User: One feature stands out on this target: a tryptophan held out on a surface loop, beside an aspartate. The target is a DUF1801 domain-containing protein from Alphaproteobacteria, perhaps one domain of it, and the binder is a 63-residue minibinder. These are the starting sequences.
Target: MIFIAVSEARKLTSPPNVTLEKIRAFLLSLPDVTEGMSWDAVSFKVNKKAIVFWNPKYDCPVFKVTMDERDFLLEVDGETFFTTDHHRNYPCILGRPEKLDFDWVKANLMRTWRKQVSKATLKIFDSKN
Starting binder: QSFEEQLREVLRLLTRFMVEIRKIRESGSGEDIEEARLEISTIMMPLYFALDDFEDELAKEAQ

Predicted complex (target, then binder):
């Protein structure tokens, strides 16, 4: 009995696939990205626009997506992605760190950065990669 | 999507923000204040995204 309970507790507390530290390392490797605080939440910005927030209430990232992508993700992967009463009417989505795929996270963050970074910086970035 | 829809969402989020500020001002409990601060953190995220989008829409209309 006790060994079974310990095993299930370990499964419930598995290390997250995605952490604030992983997101920080990836984003700060991109040109012109800054880290700051937006109210009480860690935020990353480029060209004065937010890329992602770390929500302190749910202890998870909040990503920009289109409304169509949000609806798709909620439908096909509701174990990973969710929304809240405050977020549901805007094109953004929350993801559970223990379920998120970091390759998906990097792709989303890159897309948002590319949309928001200056054209001059983007041109230089693309010429080197 | 439309400018009017974006504006309505900003107004809705600001109303929710004001509700939480009022709770902070009226509460004597540290637990209630911390809960309200966490709600404000949550409200501010789509609000920041929406305000960024407003700036983009205004820049497009100015051109």
């Amino acid at each position: 009995m006790i060994f079974i309970a310990v095993s299930e507790a370990r499964k419930l507390t598995s290390p997250p696939n995605v952490t604030l530290e992983k997101i920080r390392a990836f984003l700060l490797s991109l040109p012109d990205v800054t880290e700051g605080m937006s109210w009480d939440a860690v935020s990353f910005k480029v060209n004065k626009k937010a890329i992602v927030f770390w929500n302190p209430k749910y202890d998870c990232p909040v990503f920009k997506v289109t409304m169509d992508e949000r609806d798709f993700l909620l439908e096909v992967d509701g174990e990973t992605f969710f929304t809240t009463d405050h977020h549901r009417n805007y094109p953004c989505i929350l993801g559970r760190p223990e379920k998120l795929d970091f390759d998906w996270v990097k792709a989303n963050l890159m897309r948002t950065w590319r949309k928001q970074v200056s054209k001059a910086t983007l041109k230089i970035f693309d010429s080197k990669n | 999507q439309s400018f009017e829809e974006q504006l309505r969402e900003v107004l809705r989020l600001l109303t929710r923000f004001m509700v939480e500020i009022r709770k902070i001002r009226e509460s004597g409990s540290g637990e209630d204040i911390e809960e309200a601060r966490l709600e404000i953190s949550t409200i501010m995220m789509p609000l920041y995204f929406a305000l960024d989008d407003f700036e983009d829409e205004l820049a497009k209309e100015a051109q």
Where does that tryptophan sit in the complex?

Reply: It is the target's W39, next to D40. The binder's second helix covers it with I40 and M44, while R37 pairs with D40. Further along that helix, F49 reaches a patch formed by the target's A50, F53, K64, Y90 and C92. The first helix lies near D85, H86 and N89. All of this is modelled: neither the structures nor the binding effects discussed here have been measured.

User: Start with the first helix. R12 sits loosely near the target's D85, H86 and N89. Does R12Q weaken the predicted interaction?

Reply: Yes, it is predicted to weaken it, so the starting design stays the reference. Q12 has no reliably modelled position, so there are no new contacts to compare. One plausible reason is charge: arginine is positive and can attract D85, while glutamine is neutral.

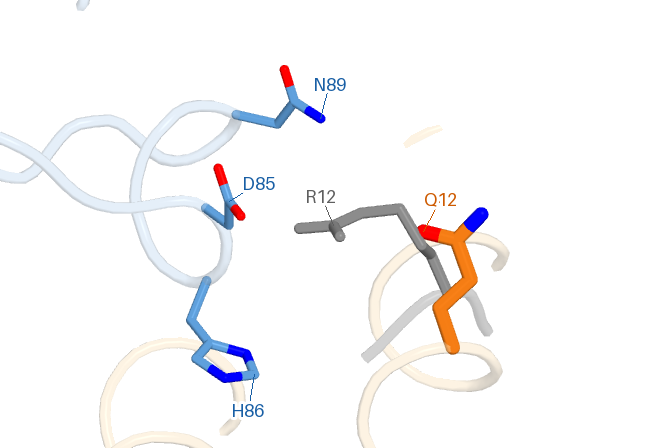
R12Q on the binder, with the old side chain in gray, the new one in orange, and the target's D85, H86 and N89 in blue. In every panel, a dashed line is a polar contact in that particular model; the text counts only contacts that most of the models share.

User: Next, the second helix. S41 touches only the target's P56. How would you categorise S41T: affinity-enhancing, affinity-reducing or affinity-neutral?

Reply: Affinity-enhancing, by prediction, and S41T becomes the reference. T41 still touches P56 and now also meets W39, D40 and A41, with a side-chain hydrogen bond to the backbone of D40. Threonine keeps serine's hydroxyl and adds a methyl group, which probably helps it fill this spot. The backbone hydrogen bond from R37 to W39 is lost, but R12 gains a side-chain bond to the backbone of D85.

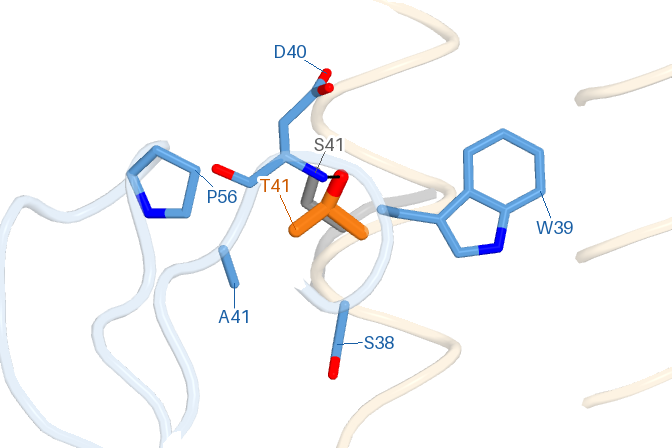
S41T on the binder, with the target's W39, D40, A41 and P56.

User: R37 forms a salt bridge with the target's D40. Should R37Q be considered a downgrade from the reference?

Reply: Yes, a predicted downgrade, and the reference stands. Q37 makes no steady contact with the target, and the neighbouring T41 loses its hydrogen bond to D40 and its contact with W39. The likely reason is charge: neutral glutamine cannot replace arginine's salt bridge with an aspartate.

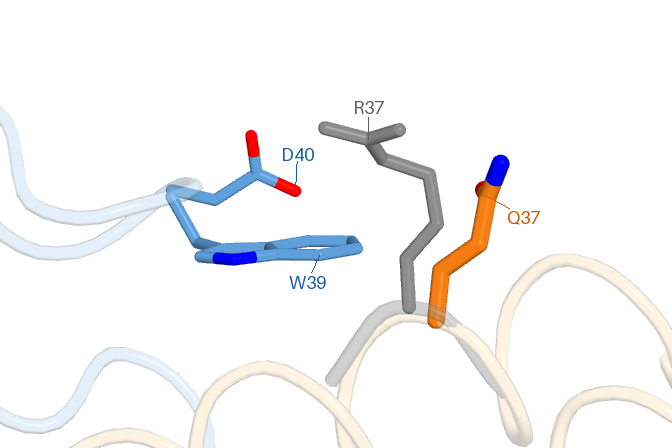
R37Q on the binder, with the target's W39 and D40.

User: The next round makes three changes together: R12N and R16Q on the first helix, and M45I on the second. M45 lies against the target's F53, N55 and V62. Should I expect a boost in binding?

Reply: No, expect a decline; the reference is unchanged. I45 keeps all of M45's contacts and adds A41. The losses are on the first helix: N12 no longer bonds to the backbone of D85, and Q16 keeps a hydrogen bond to H86 but not the salt bridge with D85. E9 also lets go of N89. Losing positive charge near D85 may be the cause, but the round cannot separate the three changes.

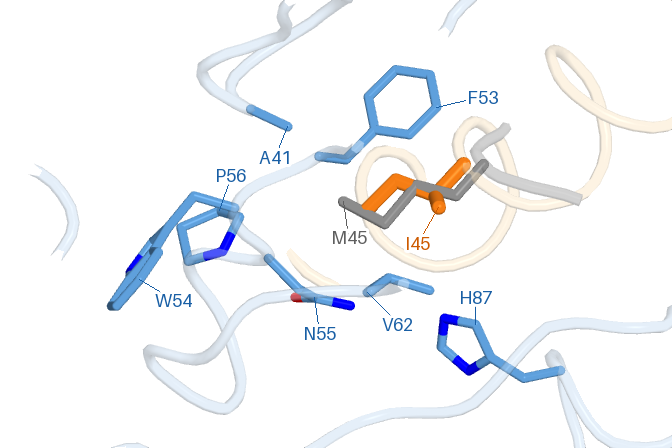
M45I on the binder, with the target's A41, F53, N55, V62 and H87.

User: Then keep the positive charge. Does R12K on its own weaken the predicted interaction?

Reply: Yes, and by a large margin, so the reference holds. K12 loses the hydrogen bond to the backbone of D85 and only grazes Y90. Nearby contacts shift too: E9 and L13 move onto Y90, while F49 loses it. Lysine has the charge but not arginine's broad, multi-bonding head group, which may matter here. Even so, that seems a small cause for so large a predicted drop.

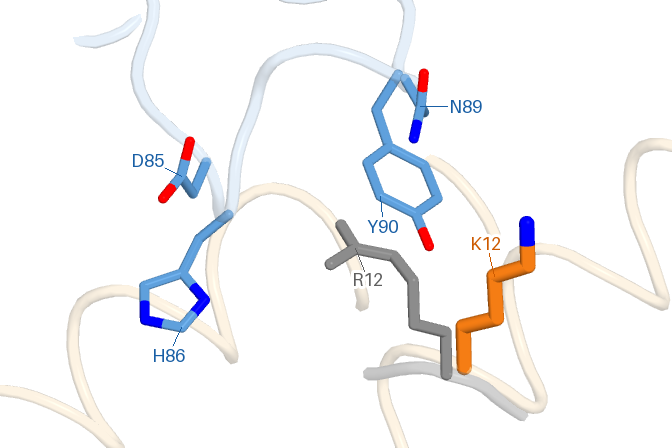
R12K on the binder, with the target's D85, H86, N89 and Y90.

User: Now three changes on the second helix: L38F, E39L and M45L. L38 covers the target's P56 and K57, and E39 pairs with K57 and bonds to H86. How would you categorise the set?

Reply: Affinity-reducing, strongly so by prediction, and the reference remains. The model cannot place the variant with confidence, so its contacts are unknown. E39L removes a negative charge that faced K57, which could contribute, but no single change can be blamed.

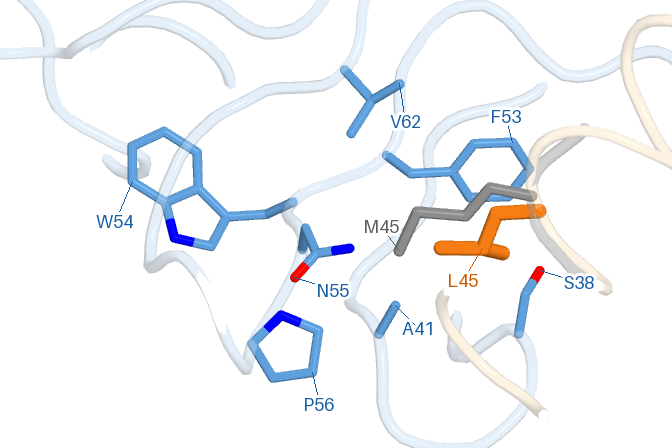
M45L on the binder, with the target's A41, F53, N55 and V62.

User: Another set: R12K, L13M and E39N. L13 touches the target's H86. Is this variant a downgrade from the reference?

Reply: Yes, a predicted downgrade, and it is not carried forward. K12 finds no steady contact, M13 moves from H86 to Y90, and N39 keeps a hydrogen bond to K57 but loses the salt bridge and the bond to H86. Asparagine is neutral, so a weaker hold on K57 is a reasonable suspicion. R12K was already unfavourable alone, however, so the shares remain unclear.

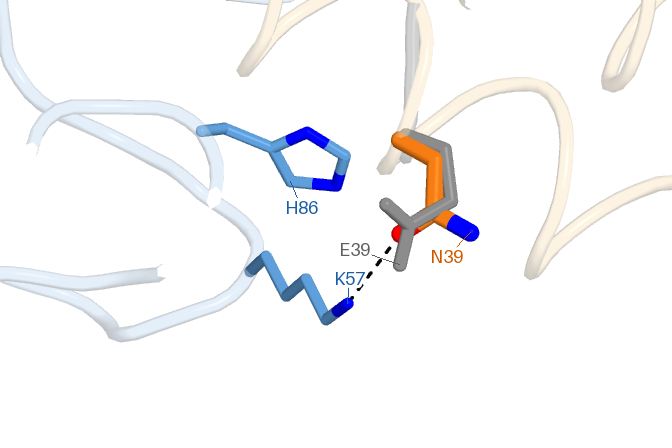
E39N on the binder, with the target's K57 and H86.

User: What about L38D, F49Y and A50R together? F49 fills the patch around the target's A50, F53, K64, Y90 and C92, and the binder's A50 touches Y90. Should I expect a boost?

Reply: No, expect a steep decline; the reference stays. There is no trustworthy pose to compare. L38D puts a charge where a greasy side chain met P56, and A50R puts a long, charged one where a small one fitted. Either could hurt, but the round does not say which does.

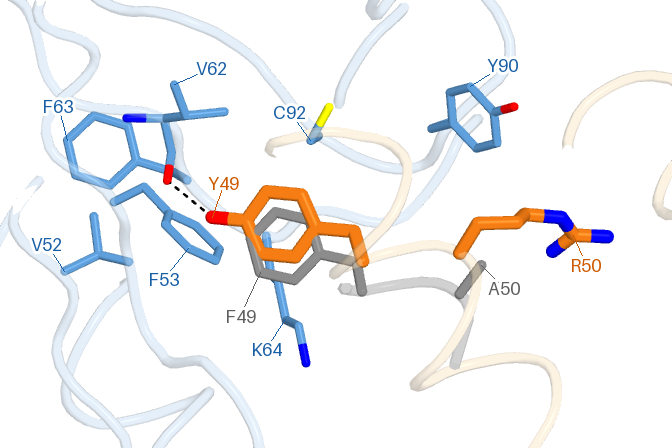
F49Y and A50R on the binder, with the target's F53, V62, F63, K64, Y90 and C92.

User: And E39N, I40L and I43N together? I40 covers the target's W39, and I43 touches H86. Does this set weaken the predicted interaction?

Reply: Yes, it is expected to weaken it greatly, leaving the reference in place. Again the modelled position is too uncertain to read contacts from. The set removes a charge facing K57 and swaps a greasy side chain for a polar one beside H86; either may contribute, and neither is isolated.

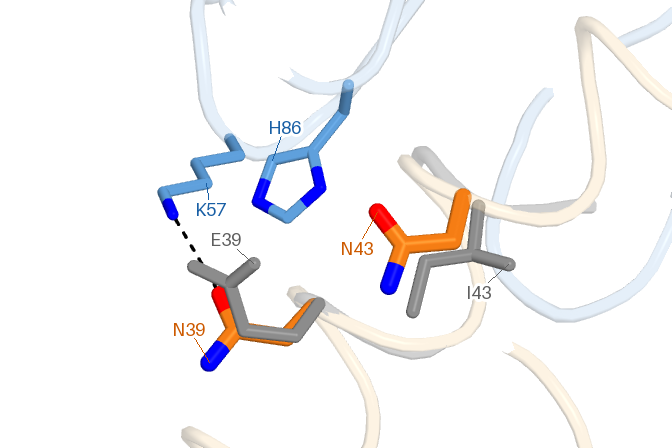
E39N and I43N on the binder, with the target's K57 and H86.

User: Back to M45, beside the target's F53, N55 and V62. How would you categorise M45N alone?

Reply: Affinity-enhancing, by prediction, and M45N joins S41T in the reference. N45 still touches F53 and V62, and it adds hydrogen bonds to N55 and H87. A polar side chain probably suits these polar neighbours better than methionine does. The gain comes despite lost contacts from T41 to W39 and from T42 to H87.

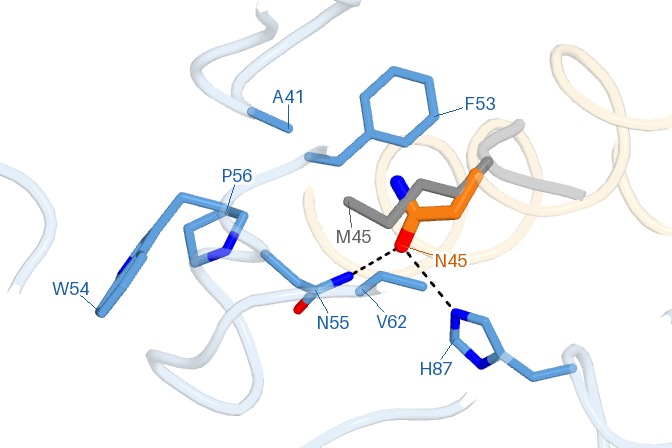
M45N on the binder, with the target's F53, N55, V62 and H87.

User: Its neighbour P46 rests on the target's H87 and Y90. Is P46L a downgrade from the reference?

Reply: Yes, a large predicted downgrade, so P46 stays. L46 itself keeps both contacts and adds H86. Next door, though, N45 loses its hydrogen bond to N55 and its contact with V62. The different shape of leucine may disturb that neighbour, but the contacts explain only part of so large a drop.

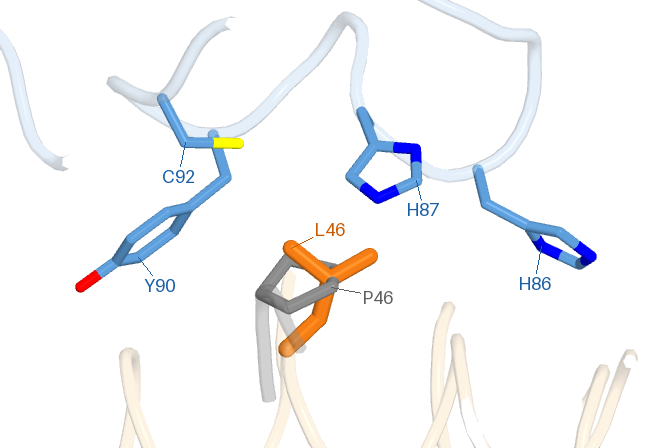
P46L on the binder, with the target's H86, H87 and Y90.

User: The next round combines R12K, R16S and F49W. In the current reference, R16 has a salt bridge with the target's D85 and a hydrogen bond to H86. Should I expect a boost?

Reply: Yes, a boost is likely, and all three changes enter the reference. W49 keeps every contact of F49, adds V62, and forms a side-chain hydrogen bond to the backbone of A50. On the first helix, K12 has no steady contact and S16 only brushes H86. The larger aromatic ring is the likeliest source of the gain, since the other two positions lose contacts, but the three were never separated.

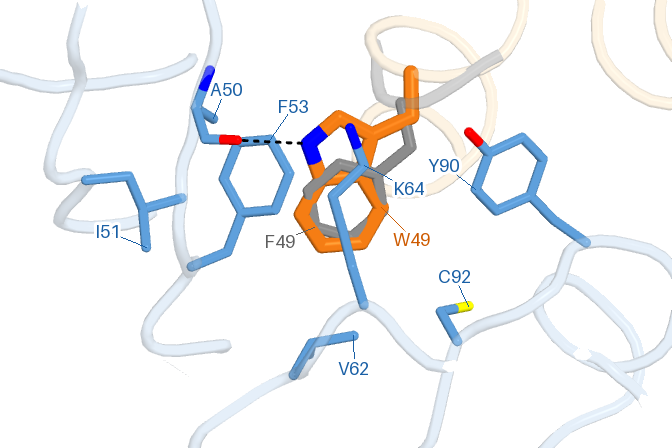
F49W on the binder, with the target's A50, F53, V62, K64, Y90 and C92.

User: D53, further along the second helix, bonds to the target's Y90 and lies against it. Does D53S weaken the predicted interaction?

Reply: Yes, it is predicted to weaken it, and the reference keeps D53. S53 retains the hydrogen bond to Y90 but no longer lies against the ring. Serine is smaller, which probably accounts for the lost contact.

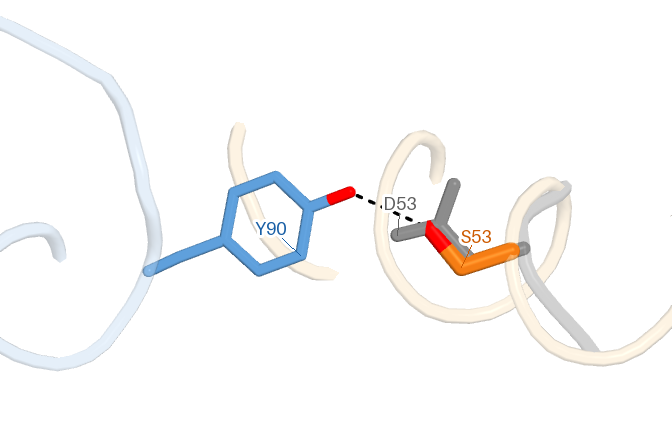
D53S on the binder, with the target's Y90.

User: S16 now only brushes the target's H86. How would you categorise S16A?

Reply: Affinity-neutral, by prediction, so the reference keeps S16. A16 brushes H86 in the same way. The serine hydroxyl made no hydrogen bond to the target, so removing it probably costs little.

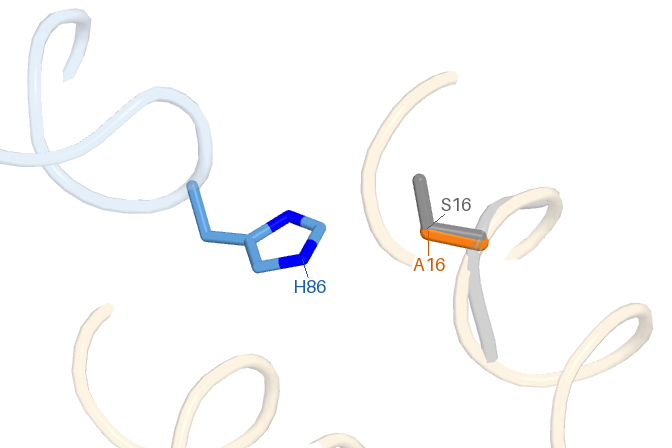
S16A on the binder, with the target's H86.

User: W49 is the new centre of the aromatic patch. Is W49D a downgrade from the reference?

Reply: Yes, a severe one by prediction, and W49 stays. The variant cannot be placed reliably, so its contacts are unknown. A small, charged aspartate is likely a poor substitute for a large aromatic ring among F53, V62, F63 and Y90.

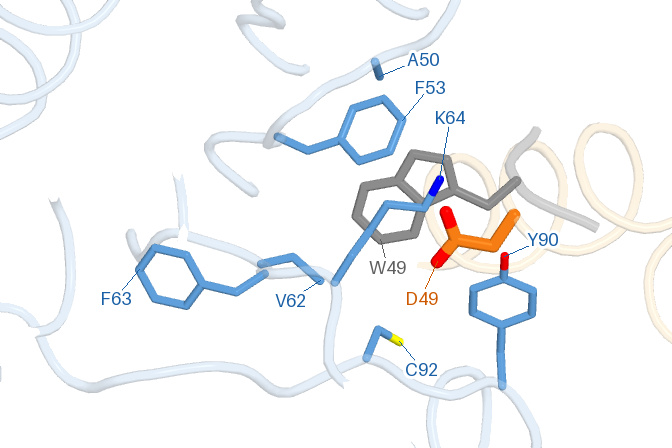
W49D, laid onto the earlier design's pose, with the target's A50, F53, V62, F63, K64, Y90 and C92.

User: N45 bonds to the target's N55 and H87. Should I expect N45P to boost binding?

Reply: No, expect a sharp decline; N45 is kept. P45 still touches F53, but both hydrogen bonds disappear, and T41 loses W39. Proline's side chain cannot form hydrogen bonds, which fits the loss.

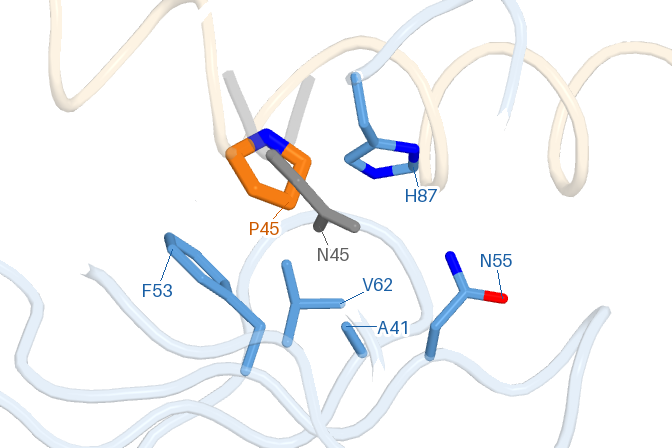
N45P on the binder, with the target's F53, N55, V62 and H87.

User: And I40, which covers the target's W39: does I40Y weaken the predicted interaction?

Reply: Yes, by a large margin, and the reference is unchanged. Y40 still touches W39, but F17 loses that tryptophan and E9 loses N89. Tyrosine's extra bulk may crowd its neighbours, though the contacts do not fully explain the size of the drop.

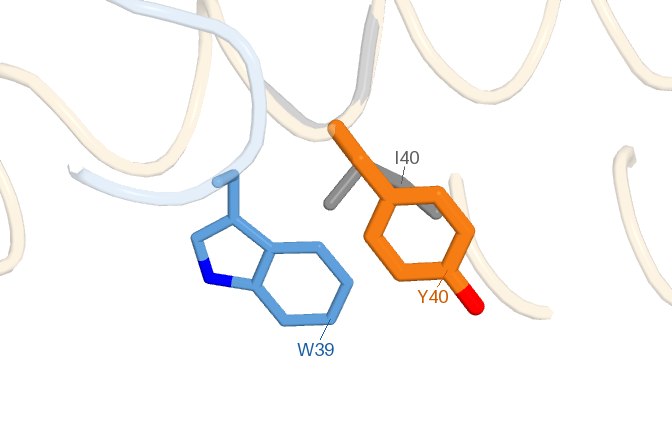
I40Y on the binder, with the target's W39.

User: Which design stands at the end?

Reply: The one carrying S41T, M45N, R12K, R16S and F49W, predicted to bind far better than the start.
Final binder: QSFEEQLREVLKLLTSFMVEIRKIRESGSGEDIEEARLEITTIMNPLYWALDDFEDELAKEAQ

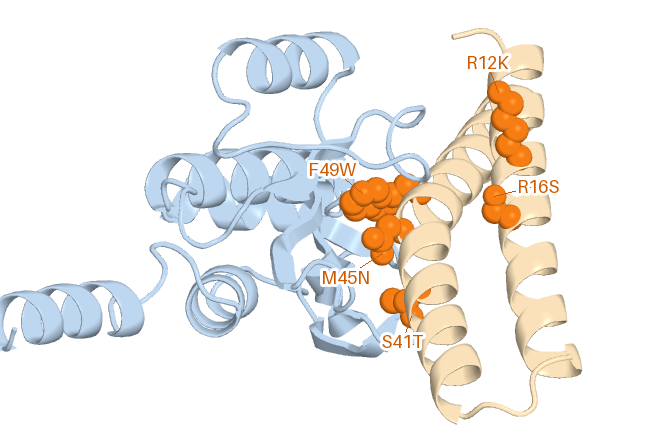
The whole final complex, with the target in pale blue, the binder in pale orange, and the side chains that differ from the start as orange spheres.

User: So what does this target want from a binder?

Reply: The predictions favor a second helix that does most of the work. Around W39 and D40, they favor isoleucine at 40, threonine at 41 and a positive arginine at 37. Position 45 favors a side chain that can hydrogen-bond to N55 and H87, as asparagine does, and proline is best kept at 46 but out of 45. At 49, a large aromatic suits the patch from A50 to C92; aspartate there is to be avoided, while tryptophan's edge over phenylalanine rests on a combined round. D53 is worth keeping against Y90.

Some points stay open. L38 and E39 look well matched to P56 and K57, but they changed only in company. On the first helix, R12K is unfavourable alone yet part of a winning set, so its value seems to depend on context. Position 16 tolerates serine or alanine in the final design, so its early salt bridge with D85 may not be essential.